# Mutating a minibinder against a Paracoccus protein

The target is a predicted transcriptional regulator from Paracoccus, or possibly one domain of it.

Target sequence: MDREIAYGAIGARLETKLNETGLSRNEQAESLGISRSALATYISLERIPSASTVARAVDRFDIDPRWLLTGDERDRITRDQWVAVLSAFVELKAIMDRLFKDRIGWHQASHDDRMKVYRAGETLYEIGGISALNACANALYEGNPGAQLGAGDMLNHLFNGIGPWRA

Starting binder: DSDSFFSFYSDLIIFLFIFYFNKNGKGKKLTDEEIEDFVEAFKEVAKNFGFELSEDDEDFLKYILRRL

The predicted pose of the binder on its target:
């Protein structure tokens, strides 16, 4: 509704993300480069955080700046992006299921399979960032708990080099 | 081929559940427009992999998506 009201709630949204960290308020303030009392005034909505505090929060806690500043979510996934993401996941799953069925480890996977998994991972990352890669790995874990460590190990190595992902 | 569809469907729903929470945070509901975009994309991808969704399958998918 009102942009002034949206900015007035920055501290509440910041608190939400900070609570997810598991850090104490002292540790949170230190990470933001501010005093504990300054952090308290932001969380209580007494003051709006400075631009530098917002920038550090975005950087150090991986907060979406649009959401933090306005409460608006990131741009929605378009239909075409959904087609790309779903196609990438389905191809990746088909390859991973076959590798698991045949007991083929990542170092034994063919170059073609490794490149297909890597390219599917690049598509996921391009659309959904590191969160999409994590979702992919976790979905394969949830479908097969006994192979969960195996799937994690394989994707960890096969995704190596996509954005910030490092095996 | 029903086993392939079941495995495809369940793992895909799990992926979407985790992907949506990771991208949008806690408990934000999909809008009707987002649900329609996803359902049409899902149908297209499923068809490309040889699966035609029945009307009942589409309704079930929408039901699940509304509950995310």
């Amino acid at each position: 509704m009102d942009r002034e009201i949206a900015y007035g709630a920055i501290g509440a949204r910041l608190e939400t993300k900070l609570n997810e960290t598991g850090l104490s308020r002292n540790e949170q303030a230190e990470s933001l480069g501010i005093s504990r009392s300054a952090l308290a005034t932001y969380i209580s909505l007494e003051r709006i955080p400075s631009a530098s505090t917002v920038a550090r929060a975005v950087d150090r806690f991986d907060i979406d700046p649009r959401w933090l500043l306005t409460g608006d979510e990131r741009d929605r996934i378009t239909r075409d992006q959904w087609v790309a993401v779903l196609s990438a996941f389905v191809e990746l799953k088909a390859i991973m299921d076959r590798l698991f069925k045949d007991r083929i480890g990542w170092h034994q996977a063919s170059h073609d399979d490794r490149m297909k998994v890597y390219r599917a991972g690049e598509t996921l990352y391009e659309i959904g960032g590191i969160s999409a890669l994590n979702a992919c790995a976790n979905a394969l874990y949830e479908g097969n708990p006994g192979a969960q460590l195996g799937a994690g190990d394989m994707l960890n190595h096969l995704f190596n080099g996509i954005g910030p992902w490092r095996a | 081929d029903s086993d392939s569809f079941f495995s495809f469907y369940s793992d895909l729903i799990i992926f979407l559940f985790i992907f949506y929470f990771n991208k949008n945070g806690k408990g934000k509901k999909l809008t009707d427009e987002e649900i329609e975009d996803f359902v049409e994309a899902f149908k297209e991808v499923a068809k490309n992999f040889g699966f035609e969704l029945s009307e009942d399958d589409e309704d079930f998918l929408k039901y699940i998506l509304r509950r995310l």

Every structure and binding outcome here comes from computation rather than experiment.

## Trial 1: F38N, F42Y and E44Q

Problem: Would you expect F38N, F42Y and E44Q, in the binder's second helix, to help it engage the target?

Solution: No, they should hinder engagement. Neither design docks convincingly, so contacts cannot explain why. The starting binder remains the incumbent, the best design so far.

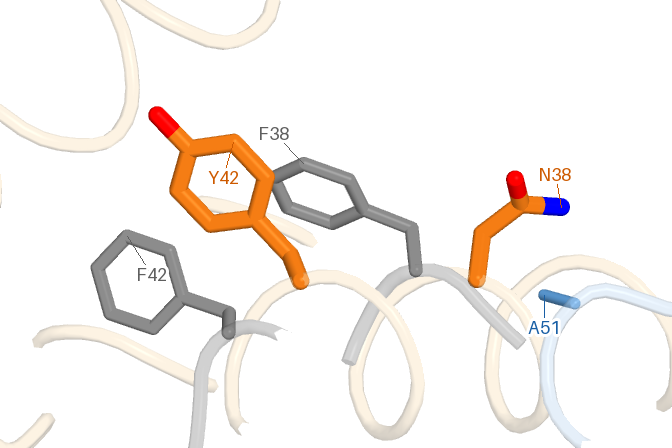
Binder mutations F38N and F42Y with target A51, the old binder overlaid on the new pose; old side chains are gray, new ones orange and target residues blue. Here and below, any dashes link polar atoms that lie close in one sampled model; the text counts only contacts that most of the models share.

## Trial 2: D11A and E40L

Problem: How do D11A in helix 1 and E40L in helix 2 affect recognition of the target?

Solution: Predicted recognition looks essentially the same. Removing these negative charges still yields no reliable binding mode, and the incumbent stays.

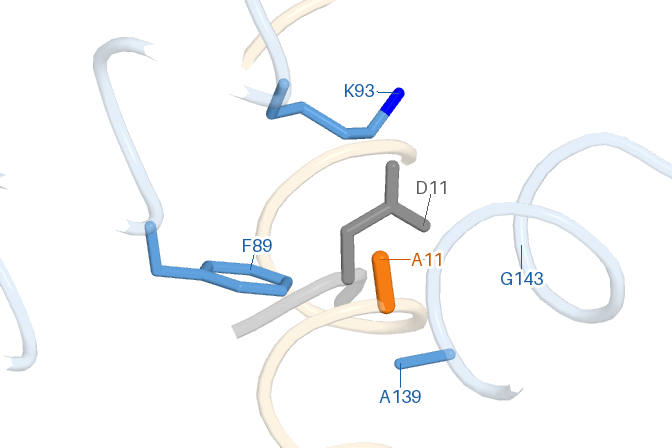
D11A with target F89, K93, A139 and G143.

## Trial 3: N22Q

Problem: Is N22Q, in helix 1, a favourable change for binding?

Solution: It is predicted to be neutral. The longer amide leaves the binder's placement uncertain and is not kept.

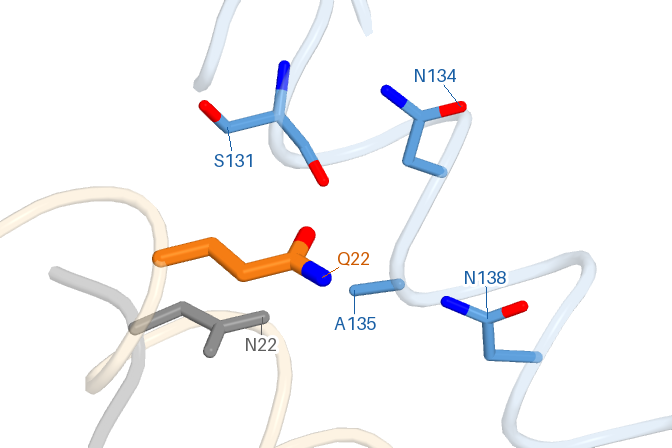
N22Q with target S131, N134, A135 and N138.

## Trial 4: F8L, I18S and N22Q

Problem: What do F8L, I18S and N22Q, all in helix 1, do to predicted affinity?

Solution: Predicted affinity increases. A credible complex appears, with binder L8 against target V90 and K93, S18 against target A135, and Q22 against target S131. N22Q alone made no evident difference, so F8L, I18S or both seem necessary, perhaps because smaller side chains let the helix settle closer. This becomes the incumbent.

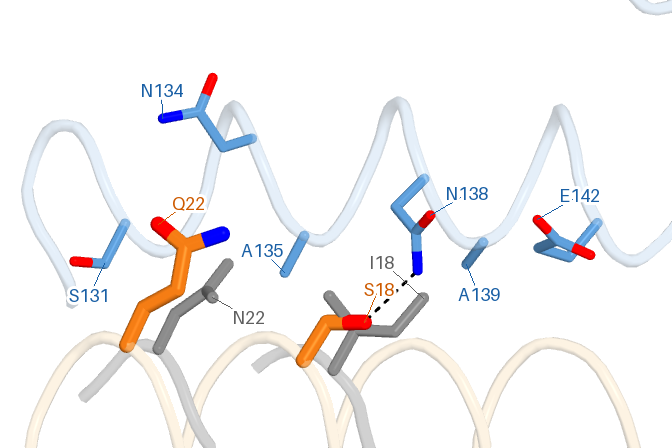
I18S and N22Q with target S131, N134, A135 and N138.

## Trial 5: D11S and A41F

Problem: After D11S in helix 1 and A41F in helix 2, does the binder bind more or less avidly?

Solution: Far less avidly, the prediction suggests, and it no longer docks reliably. Binder D11 lay against target F89 and formed a salt bridge with K93, while binder A41 nestled against target W82 and V83. Serine gives up the charge and phenylalanine may crowd a snug site, but their effects are not separated. The incumbent stays.

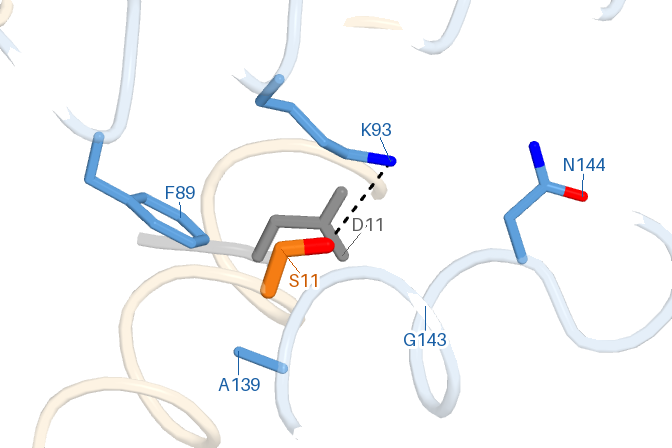
D11S with target F89, K93 and A139.

## Trial 6: D11Y

Problem: Does D11Y give a stronger binder, a weaker binder or no change?

Solution: No change is predicted. The tyrosine still touches target F89 and K93, reaches A139, and hydrogen-bonds to the backbone of G143 and N144. These gains may offset the loss of the salt bridge and of binder F42's contact with target L86. The incumbent keeps D11.

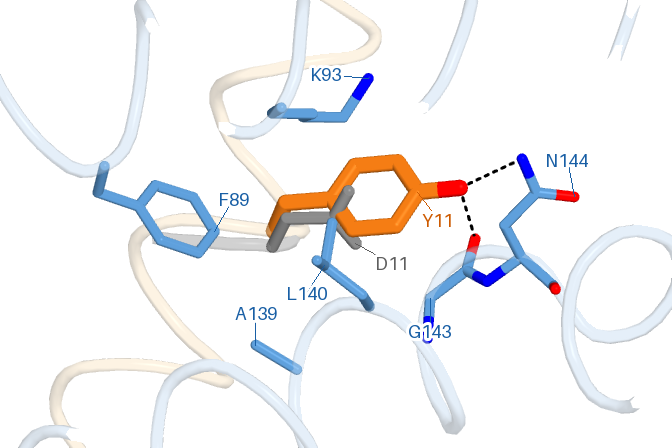
D11Y with target F89, K93, A139, G143 and N144.

## Trial 7: F15M and F38M

Problem: Would you expect F15M in helix 1 and F38M in helix 2 to help engagement?

Solution: No, predicted engagement seems unaffected. Binder M15 retains target F89, A135 and C136, trading V85 and L86 for A139. Binder M38 retains target W82 but loses L86. Flexible, nonpolar methionine apparently substitutes adequately for the rings, but neither mutation is kept.

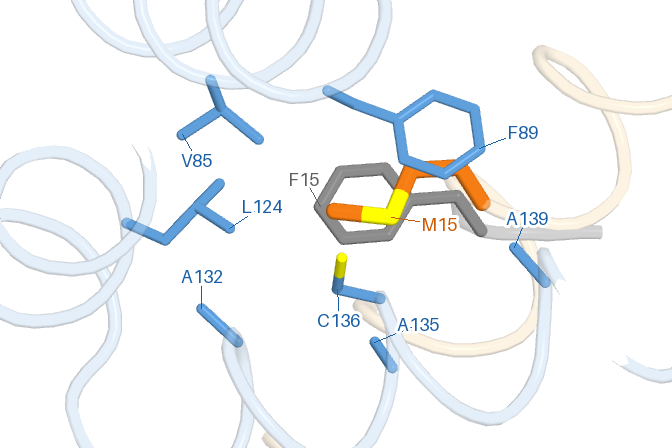
F15M with target V85, F89, A135, C136 and A139.

## Trial 8: D11A and Y20L

Problem: How do D11A and Y20L, both in helix 1, affect recognition?

Solution: Predicted recognition improves. Binder A11 stays against target F89 and K93 without the salt bridge. Binder Y20 only grazed target R74, whereas L20 meets W82, whose broad ring suits a nonpolar partner. That packing may contribute, though neither mutation is isolated. Both enter the incumbent.

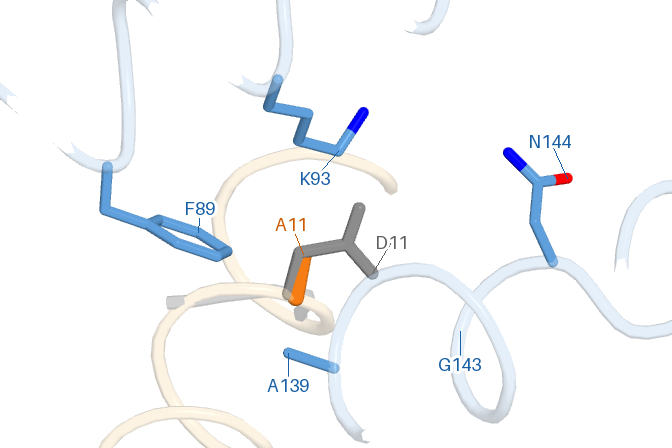
D11A with target F89, K93 and A139.

## Trial 9: F19Y

Problem: Is F19Y, in helix 1, a favourable change?

Solution: No, it is predicted to be highly unfavourable. Binder F19 sat among target I77, W82, G128, S131 and A132, and with tyrosine the docking becomes unreliable. The added hydroxyl may be awkward to accommodate there, at least in this version of the binder. The incumbent keeps F19.

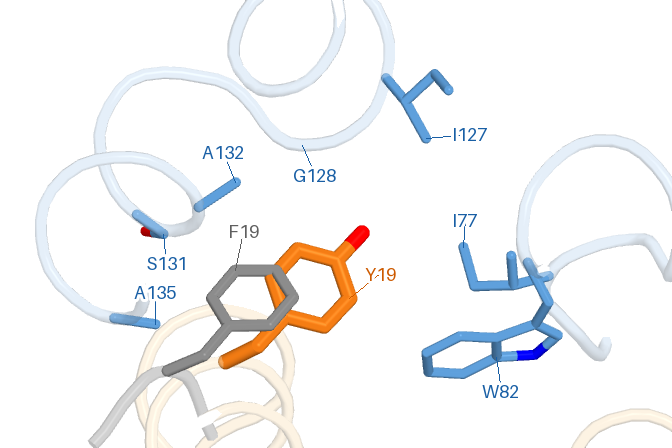
F19Y with target I77, W82, G128, S131 and A132.

## Trial 10: E33L, E34D and V45D

Problem: What do E33L, E34D and V45D, all in helix 2, do to predicted affinity?

Solution: Predicted affinity falls sharply, and no dependable complex remains. Binder E33 formed a salt bridge with target R76, which E34 also touched, and binder V45 rested against target V83 and L86. Losing a charge pair and placing an acid against nonpolar residues could each hurt. The incumbent stays.

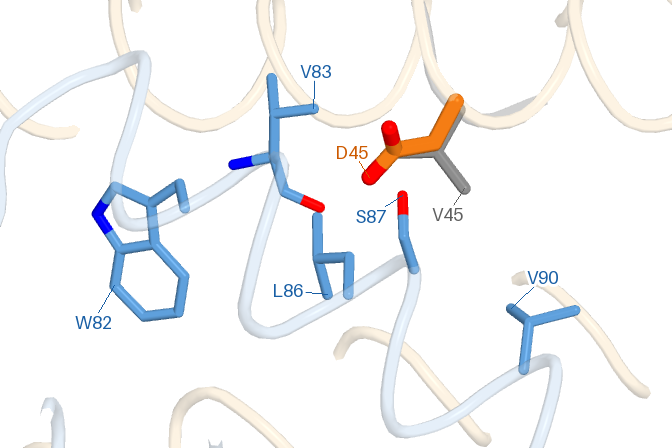
V45D with target V83, L86 and V90, the variant overlaid on the earlier design's pose.

## Trial 11: A11L and E40Q

Problem: After A11L and E40Q, does the binder bind more or less avidly?

Solution: Much less avidly in the model, with no settled placement. Binder A11 touched target F89 and K93, and binder E40 touched target R79. Leucine's branching may fit poorly, or neutralising E40 may weaken attraction to the arginine. Bulk alone is a doubtful explanation, since tyrosine was tolerated at position 11. The incumbent stays.

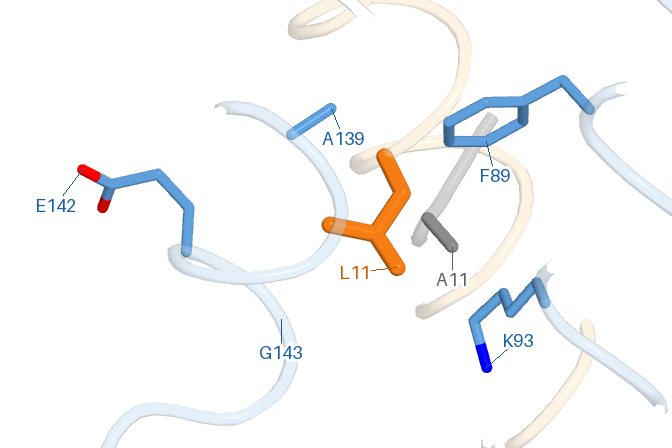
A11L with target F89, K93 and A139.

## Trial 12: L8D, A11V and V45G

Problem: Do L8D, A11V and V45G give a stronger binder, a weaker binder or no change?

Solution: A far weaker binder is predicted, without a trustworthy pose. L8D puts a charge where leucine met target V90, and A11V adds branching beside target F89 and K93. V45G removes the side chain covering target V83 and L86 and may loosen helix 2. Any of these could be responsible, and none is kept.

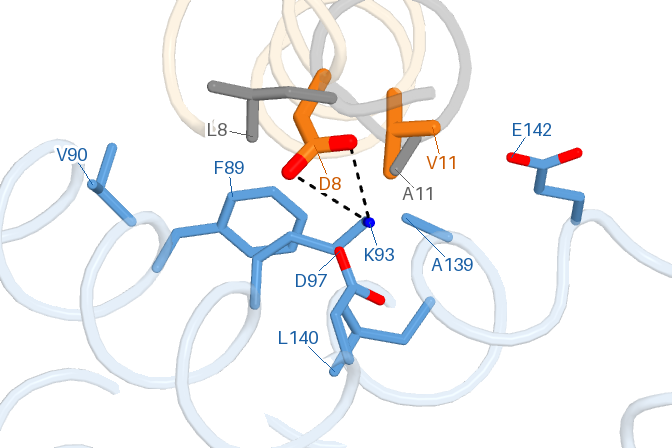
A11V and L8D with target F89, V90 and K93.

## Trial 13: I14K, T31W and V45F

Problem: Would you expect I14K in helix 1, T31W in a loop and V45F in helix 2 to help engagement?

Solution: No, they should hinder it. Binder K14 keeps target A139 but loses E142, and binder F45 keeps target L86 but loses V83. Binder W31 reaches target R76, where threonine had no lasting partner. Binder E44's salt bridge to target R79 also disappears. The losses seem to outweigh the gains, and the incumbent stays.

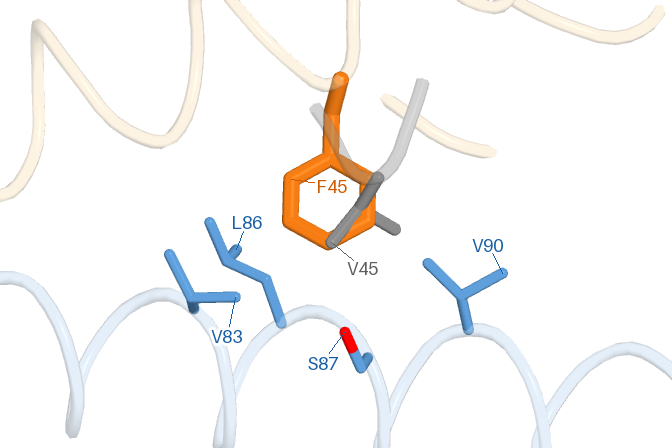
V45F with target V83, L86, S87 and V90.

## Trial 14: L12I and F49R

Problem: How do L12I in helix 1 and F49R in helix 2 affect recognition?

Solution: Predicted recognition improves. Binder I12 keeps leucine's contacts with target F89 and V90. Binder R49 touches target V90 as phenylalanine did, plausibly through its hydrocarbon stem. Binder V45 gains target S87 and V90, while binder E44 loses its salt bridge to target R79. These shifts give no clear explanation, but both mutations join the incumbent.

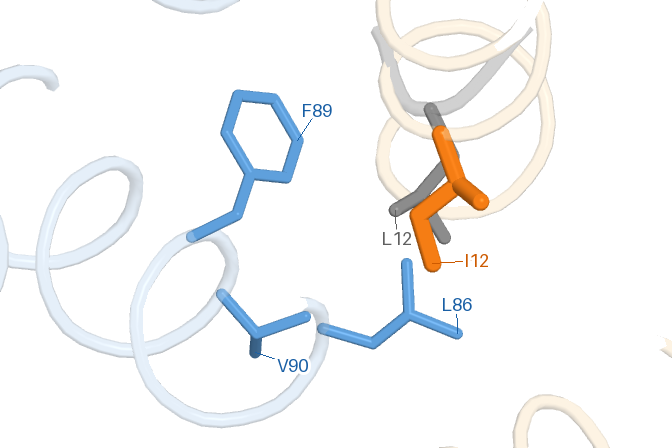
L12I with target L86, F89 and V90.

## Trial 15: S54P

Problem: Is S54P, in a binder loop, a favourable change?

Solution: Yes, it is predicted to be favourable. Neither residue steadily touches the target, and binder V45 actually loses target S87 and V90, so contacts do not explain the gain. Proline may stiffen the loop. The incumbent now carries it.

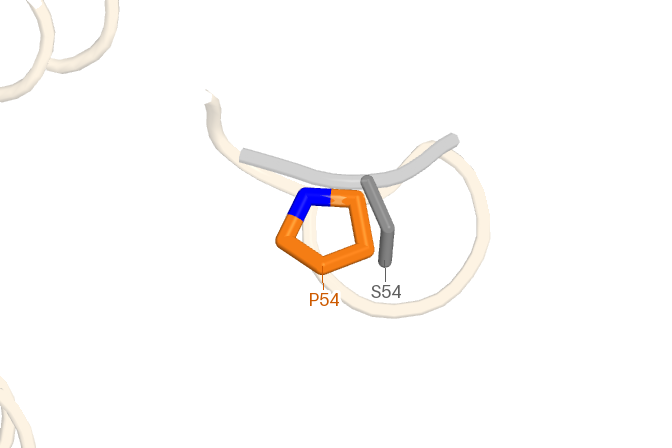
S54P, with the old binder overlaid on the new pose and no target residue near enough to draw.

## Trial 16: A46L and R67N

Problem: What do A46L in helix 2 and R67N in helix 3 do to predicted affinity?

Solution: Predicted affinity increases. Neither position holds a contact with the target before or after, and binder K23 loses a hydrogen bond to the backbone of target D75. The benefit may be indirect, perhaps through the binder's own packing. Both mutations enter the incumbent.

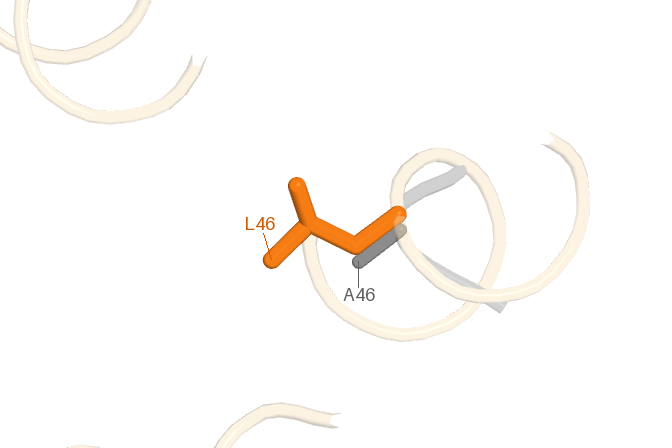
A46L, with the old binder overlaid on the new pose and no target residue near enough to draw.

## Trial 17: I14A and F19Y

Problem: After I14A and F19Y, does the binder bind more or less avidly?

Solution: Apparently neither; predicted binding looks unchanged. Binder A14 still touches target A139, and binder Y19 keeps all of phenylalanine's partners. Binder I12 also gains target L86. Tyrosine's cost in trial 9 therefore seems to depend on context, and I14A or the mutations adopted since may relieve it. The incumbent stays.

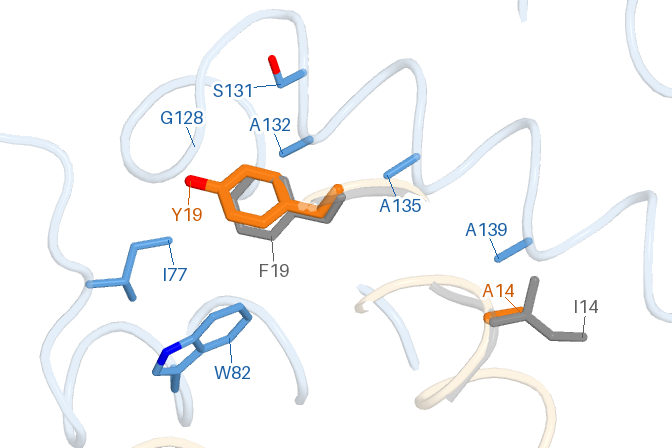
F19Y and I14A with target I77, W82, G128, S131, A132 and A139.

## What this target wants from a binder

The best design comes from trial 16 and carries F8L, D11A, L12I, I18S, Y20L, N22Q, A46L, F49R, S54P and R67N. It is predicted to bind far better than the starting binder, with a confidently modelled interface.

Final sequence: DSDSFFSLYSAIIIFLFSFLFQKNGKGKKLTDEEIEDFVEAFKEVLKNRGFELPEDDEDFLKYILRNL

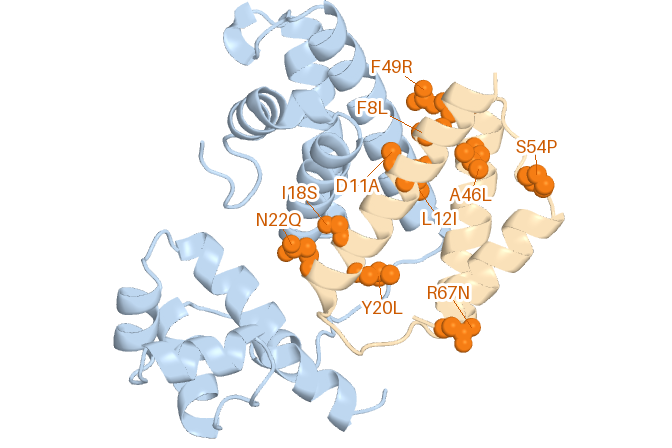
The final complex, with the target pale blue, the binder pale orange and side chains that differ from the start as orange spheres.

The predictions favour a nonpolar centre built from the binder's first two helices. Binder L8, A11 and I12 cover target F89 and V90, while binder F15 spans target V85, L86, F89, A132, A135 and C136. Binder F19 lies between target W82 and G128, S131 and A132. Binder L16, F38, A41 and V45 cover the patch formed by target W82, V83 and L86. Methionine appears acceptable at 15 and 38, while alanine at 41 and valine at 45 are the safest choices.

Around that centre, the predictions favour polar partners. Binder S7 hydrogen-bonds to target K93 and S18 to target N138, and binder K23 pairs with target E73. Acidic binder residues 33, 37 and 40 complement target R76 and R79, whereas an acid facing target K93 is dispensable. Away from the interface, P54 and the L46 and N67 pair are worth keeping.

The predictions discourage charging binder positions 8 or 45, enlarging 41, putting leucine or valine at 11, and removing the acids at 33 or 40, though each warning comes from combined mutations. Tyrosine at 19 is a risk that depends on the rest of the binder.